Biochemist: The target is the nucleoid-associated protein GXZ79_01485, from the Terrabacteria group: MNPGMLNKLKKMQKEMMEAQEAIEQKEYFGKASGVTIIMQGTRQVIDVKINPEMLEEVEMLQDAILLATNDALKQIEKESEETMKQFSGGLGGFGF

The starting binder is a nanobody: EVQLVESGGGLVQAGGSLRLSCVASGIDVATESLAWYRQPPGNERDWVATITRLQPNYADSVKGRFTVSRDNAKNTLYLQMNSLEPEDTATYYCWDPLYDIWGQGTLVTVSS

Predicted structure:
Amino acid sequence: MNPGMLNKLKKMQKEMMEAQEAIEQKEYFGKASGVTIIMQGTRQVIDVKINPEMLEEVEMLQDAILLATNDALKQIEKESEETMKQFSGGLGGFGF
Amino acid sequence: EVQLVESGGGLVQAGGSLRLSCVASGIDVATESLAWYRQPPGNERDWVATITRLQPNYADSVKGRFTVSRDNAKNTLYLQMNSLEPEDTATYYCWDPLYDIWGQGTLVTVSS
Repeated sequence: MNPGMLNKLKKMQKEMMEAQEAIEQKEYFGKASGVTIIMQGTRQVIDVKINPEMLEEVEMLQDAILLATNDALKQIEKESEETMKQFSGGLGGFGF
Repeated sequence: EVQLVESGGGLVQAGGSLRLSCVASGIDVATESLAWYRQPPGNERDWVATITRLQPNYADSVKGRFTVSRDNAKNTLYLQMNSLEPEDTATYYCWDPLYDIWGQGTLVTVSS
């Protein structure tokens, strides 16, 4: 690998890391029927909000928590895939 | 009824400061999790900042320049914007994610 190609590879690596860090710092809001899960792009849950009306129906609340949680995770996955696509064609085979 | 009303937008020169307000009714700003979003002209809404009971979080593009805070006595959420850049030009929205309620927006224009 010549020096010019090595410099371009290092630049792409830095850009990928910055793109991943940007996703990790964003917040995502998973929502279902009276429940909102606030999740950081690292997939850490930051906050749980429940409409008090859901407290009377435990099984519905359980379902809403499940759906809202997976909704947040799906949003993160989708954005991560779309962001990393811009790099995969250049170097091929990054582990995502 | 939950309502959010933004104000404080306007024209400001690059490097300047502006403070946005979001006055809430039907919820208690002290305990609610609220977010600021912005929509640049011709673009989708982008997340700017969120305040929860624990800590505020910010988009990378505004960290160190923007600060969210609460005035519980006025039931108001603030967005203090410093060191404004032309790229900050957008309509700014306050959002309650639990009830999915948006304000009407307030326009901020940053001229070079």

How does it sit on the target?

Structural biologist: All the structures and outcomes here are computed, so real binding may differ. Numbering runs sequentially along each chain, without an antibody scheme.

The nanobody lies mainly across the target's strands. Its CDR1 meets target D47 and K49, while CDR2 hydrogen-bonds to target E27. Framework residues Y37 and W47 join W95 and P97 of CDR3 around target F29, and CDR3 also reaches target K31, T36 and K49 to N51.

Biochemist: The first round makes S33A in the binder. What does that serine touch?

Structural biologist: It sits in CDR1, hydrogen-bonding to target D47 and resting against K49. With alanine, predicted binding is about the same. The K49 contact survives, but the hydrogen bond goes, as does a salt bridge from binder D100 to target K31, so neither seems essential. The starting design remains the template, meaning the best design so far, on which each change is made.

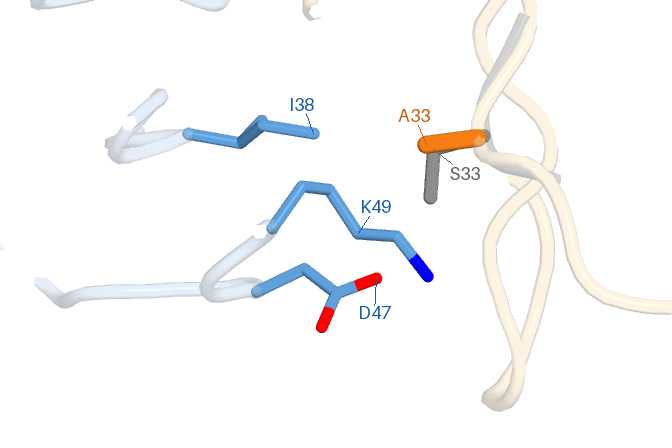
S33A near target D47 and K49, with the old side chain gray, the new one orange and target residues blue. Here and below, any dashes link polar atoms that lie close in one sampled model; the discussion ignores those that don't recur across predictions.

Biochemist: What about S33H, at the same spot beside target D47?

Structural biologist: Computed binding goes down sharply, and the nanobody has no reliable placement. Since alanine is tolerated, the ring is probably too bulky here.

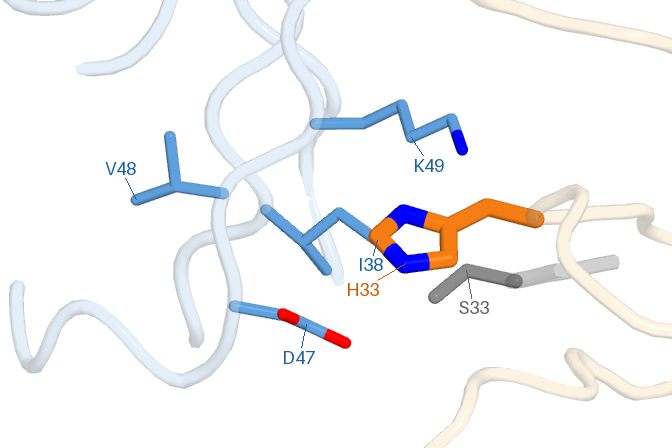
S33H with target I38, D47, V48 and K49.

Biochemist: And T50R in CDR2?

Structural biologist: Binder T50 hydrogen-bonds to target E27 and lies against both E27 and F29. Arginine is predicted to bind far worse, leaving the complex too uncertain to read contacts from. A positive charge might seem to suit a glutamate, but such a long side chain may not fit.

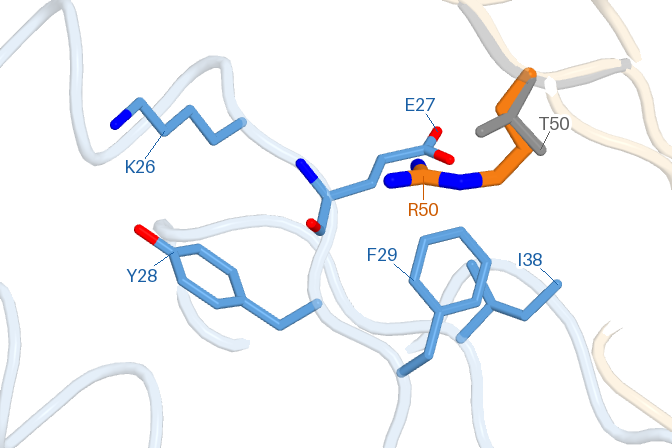
T50R overlaid on the template's pose, near target E27 and F29.

Biochemist: How does T50K/Y58A fare?

Structural biologist: This replaces the same threonine along with CDR2's Y58, which only grazes target Q25. The pair comes out far behind in the prediction, with no dependable binding geometry. Lysine may share arginine's difficulty, though the two changes cannot be separated.

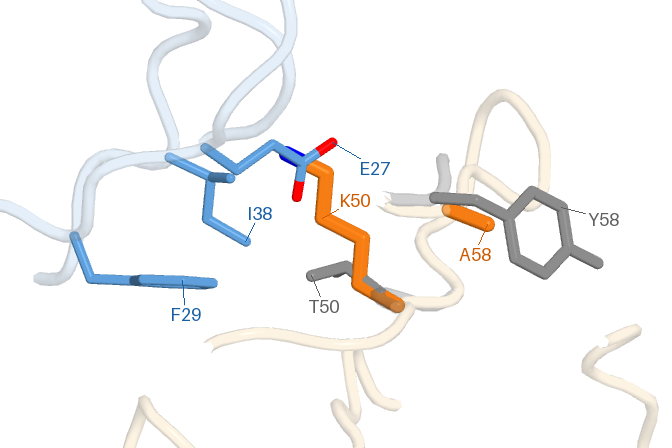
T50K/Y58A overlaid on the template's pose, beside target E27, F29 and I38.

Biochemist: What happens in CDR3 with P97Y?

Structural biologist: Binder P97 nestles against target F29, and its backbone hydrogen-bonds to K31 and T36. Tyrosine is predicted to diminish binding greatly, and no convincing arrangement emerges. Proline's compact, rigid ring probably shapes the loop for those contacts.

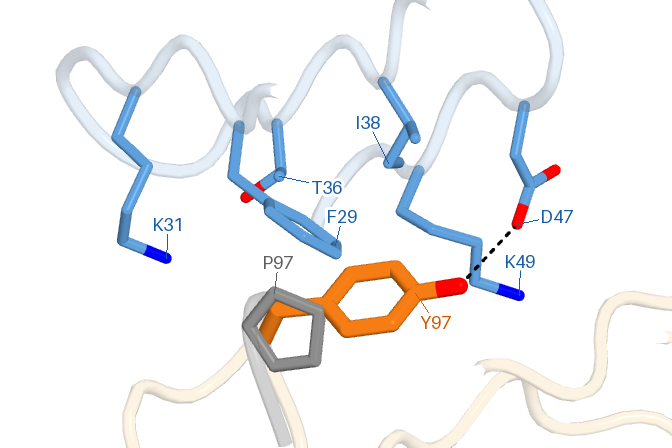
P97Y among target F29, K31 and T36.

Biochemist: And the combination S33Y/N57D?

Structural biologist: Binder S33 bonds to target D47, and N57 in CDR2 bonds to target E27. Predicted binding is much weaker, with the nanobody's position unresolved. Tyrosine could crowd its site, and aspartate could be repelled by E27; either or both may be responsible.

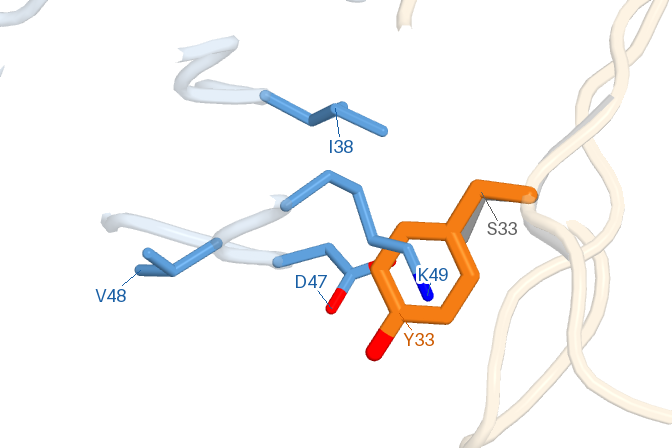
S33Y overlaid on the template's pose, near target D47 and K49.

Biochemist: What does N57Y do alone?

Structural biologist: It swaps the small amide that bonds to target E27 for a large aromatic ring. Computed binding drops steeply, and there is no trustworthy complex to inspect. Losing that bond, adding bulk, or both could explain it.

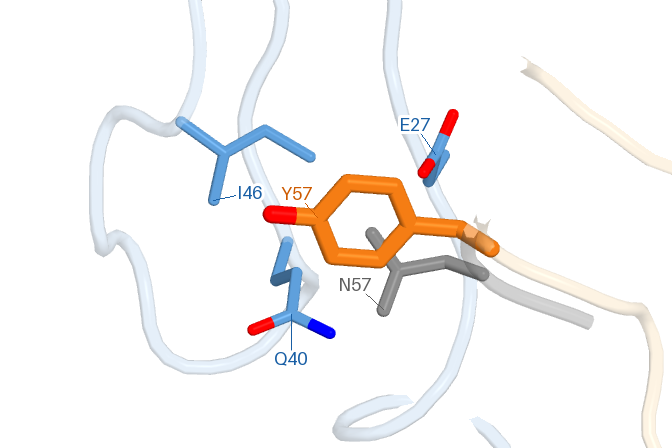
N57Y with target E27, Q40 and I46.

Biochemist: How about L98M?

Structural biologist: This CDR3 leucine rests against target K49, I50 and N51. The variant is predicted to bind far worse and cannot be placed with confidence. Both side chains are hydrophobic, so leucine's branched shape may matter, but the contacts do not explain so large an effect.

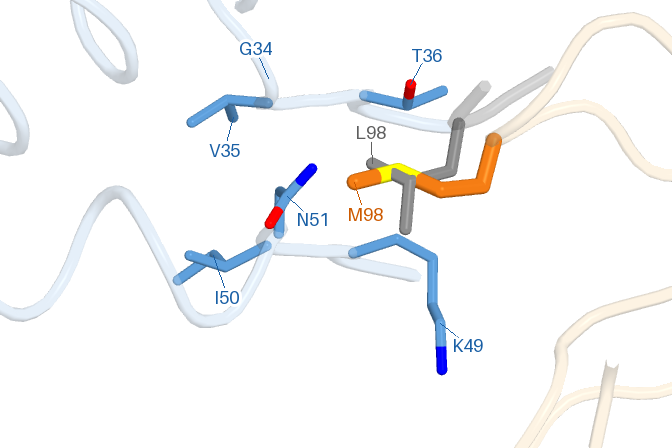
L98M beside target V35, K49, I50 and N51.

Biochemist: Back in CDR2, what about T50V?

Structural biologist: Valine keeps the shape of the threonine beside target E27 and F29, with a methyl replacing the hydroxyl. It comes out far behind in the prediction, again without a settled position. Bulk can hardly be the cause here, which suggests that the hydroxyl's bond to E27 matters. Arginine and lysine lack that hydroxyl too.

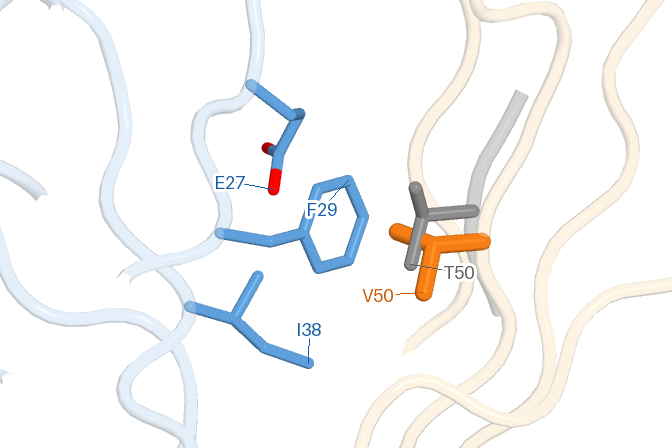
T50V with target E27, F29 and I38.

Biochemist: And T52S, in the same loop?

Structural biologist: Binder T52 leans on target D47. Serine is predicted to boost binding, so T52S enters the template. It touches D47 just as threonine does, leaving the gain unexplained by contacts; perhaps shedding a methyl eases a tight fit.

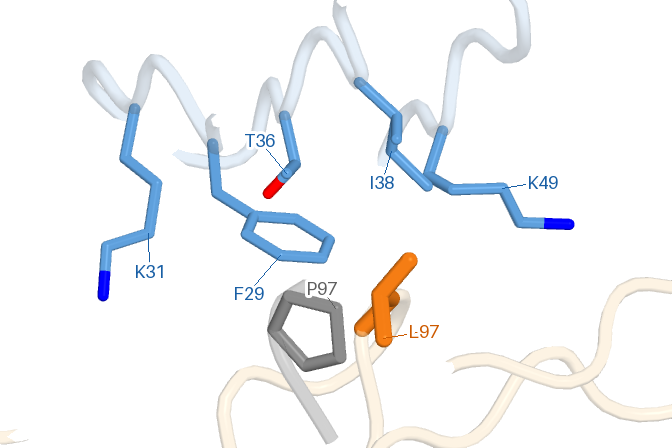
P97L near target F29, K31 and T36.

Biochemist: One round belongs just before that serine change: Y58R/P97L, made on the starting design. How does it compare with that design?

Structural biologist: Binder Y58 brushes target Q25, while P97 engages target F29, K31 and T36. Predicted binding is far weaker, with no clear docking arrangement, and neither change is kept. Losing proline is a plausible cause given P97Y, although arginine may contribute. T52S then follows on the unchanged starting design.

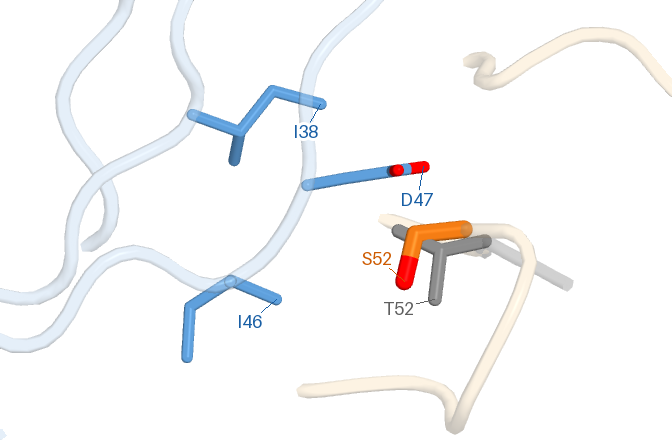
T52S beside target I38, I46 and D47.

Biochemist: With serine in the template, what does S52K do?

Structural biologist: Replacing the serine next to target D47 sends computed binding sharply down. Lysine forms a salt bridge with target E27 and touches I46 and D47, so added contacts need not help. Serine ahead of threonine, with lysine far behind serine, suggests that this position favors a small residue.

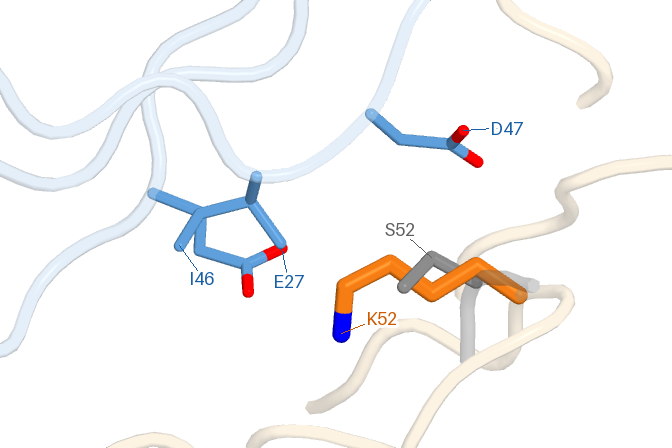
S52K with target E27, I46 and D47.

Biochemist: What about Y58V/Y99W?

Structural biologist: Both binder tyrosines make only glancing contact, Y58 with target Q25 and CDR3's Y99 with target N51 and P52. The pair comes out ahead in the prediction and joins the template. W99 now lies against N51, and the backbone of V58 hydrogen-bonds to Q25. That glutamine also gains a bond from binder N57 while losing one from binder K63. A closer fit at either edge could be responsible, so neither change gets sole credit.

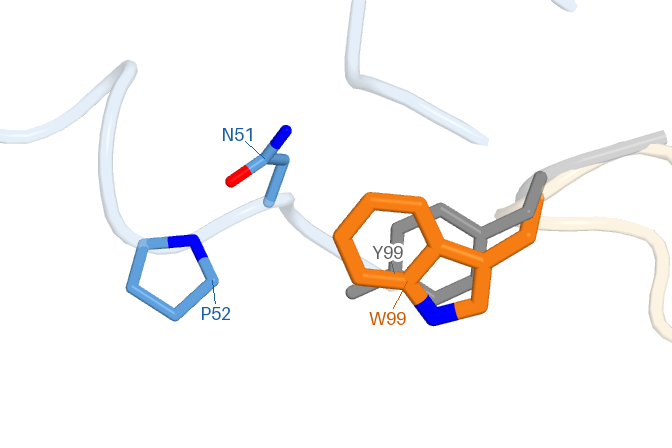
Y99W beside target N51 and P52.

Biochemist: And L54G?

Structural biologist: This CDR2 leucine only skims target I46. With glycine, predicted binding is stronger, and the change is carried forward. Glycine itself hardly reaches I46, but binder R53 gains a backbone hydrogen bond to target D47, and binder L98 now meets target V35. Glycine's flexibility may let its neighbors settle more closely.

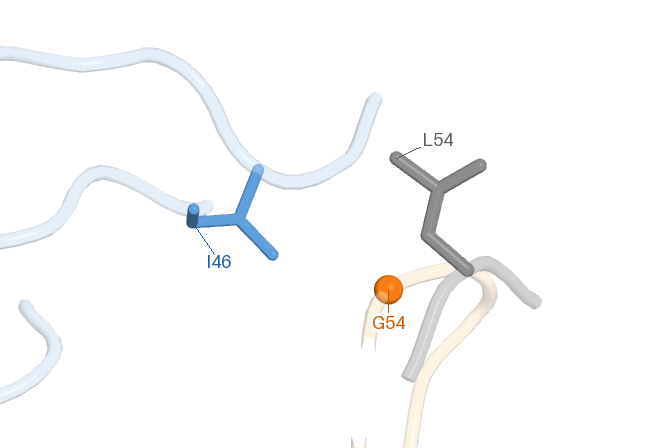
L54G near target I46.

Biochemist: What does T31D do in CDR1?

Structural biologist: Binder T31 hydrogen-bonds to target K49 through its backbone. Computed binding is essentially unchanged, and the template keeps threonine. Aspartate makes the same bond, which presumably depends little on the side chain.

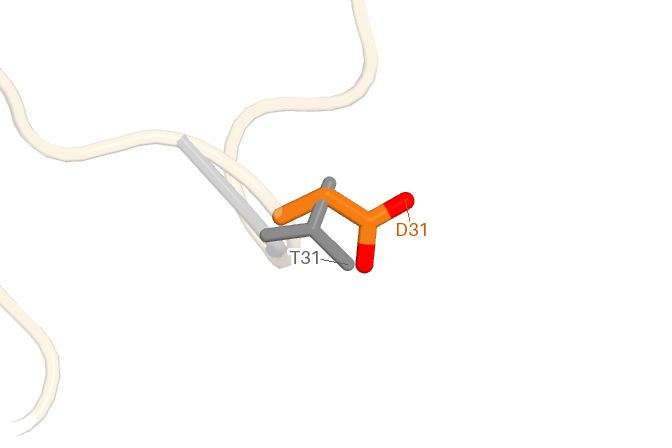
T31D, with no target residue close enough to be drawn.

Biochemist: And T31E/N57H?

Structural biologist: Binder T31 has that backbone bond, while N57 now hydrogen-bonds to target E27 and to both the side chain and backbone of Q25. The pair is predicted to bind worse and is not kept. E31 retains the bond to target K49. H57 still touches E27 but loses the hydrogen bonds, and the bond from binder V58 to Q25 goes too. That points toward histidine, though neither change is isolated.

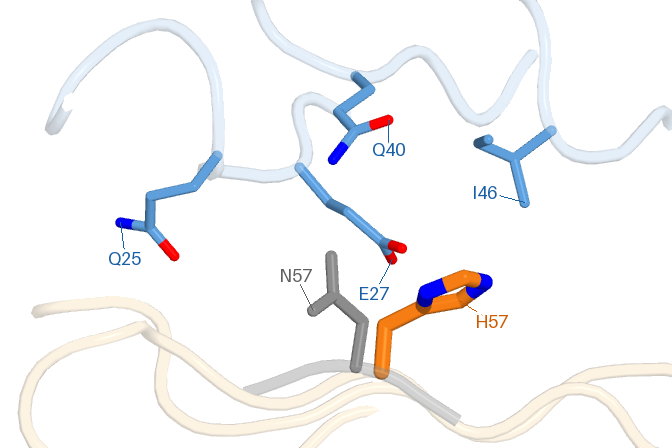
N57H with target Q25, E27, Q40 and I46.

Biochemist: Which design is best overall?

Structural biologist: The one carrying T52S/L54G/Y58V/Y99W. It is predicted to bind far better than the start, with moderate confidence in the modelled interface.

Its sequence is: EVQLVESGGGLVQAGGSLRLSCVASGIDVATESLAWYRQPPGNERDWVATISRGQPNVADSVKGRFTVSRDNAKNTLYLQMNSLEPEDTATYYCWDPLWDIWGQGTLVTVSS

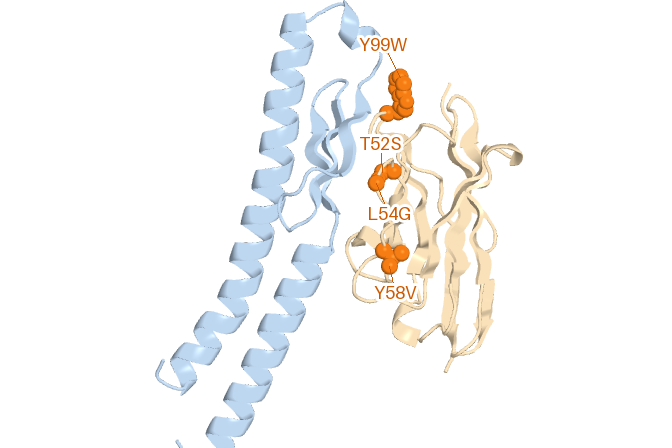
The final complex, with the target pale blue, the binder pale orange and the changed side chains as orange spheres.

Biochemist: So what does this target want from a binder?

Structural biologist: The predictions favor aromatic and compact nonpolar residues around target F29, supplied by binder Y37, W47, W95 and P97. Target E27 is best met by short, neutral hydrogen-bonding groups: the hydroxyl of binder T50 and the amide of N57, which also reaches target Q25. Binder L98 suits the patch at target V35, K49 and I50.

Near target I46 and D47, they favor small residues at binder positions 33, 52 and 54, with binder R53 forming a salt bridge to D47. At the edges, binder V58 and W99 are favored as a pair.

They argue against rings at binder positions 33 and 57, long positive side chains at 50 and 52 despite the nearby acids, and replacing P97. Even conservative swaps such as T50V and L98M are predicted to cost a great deal of binding.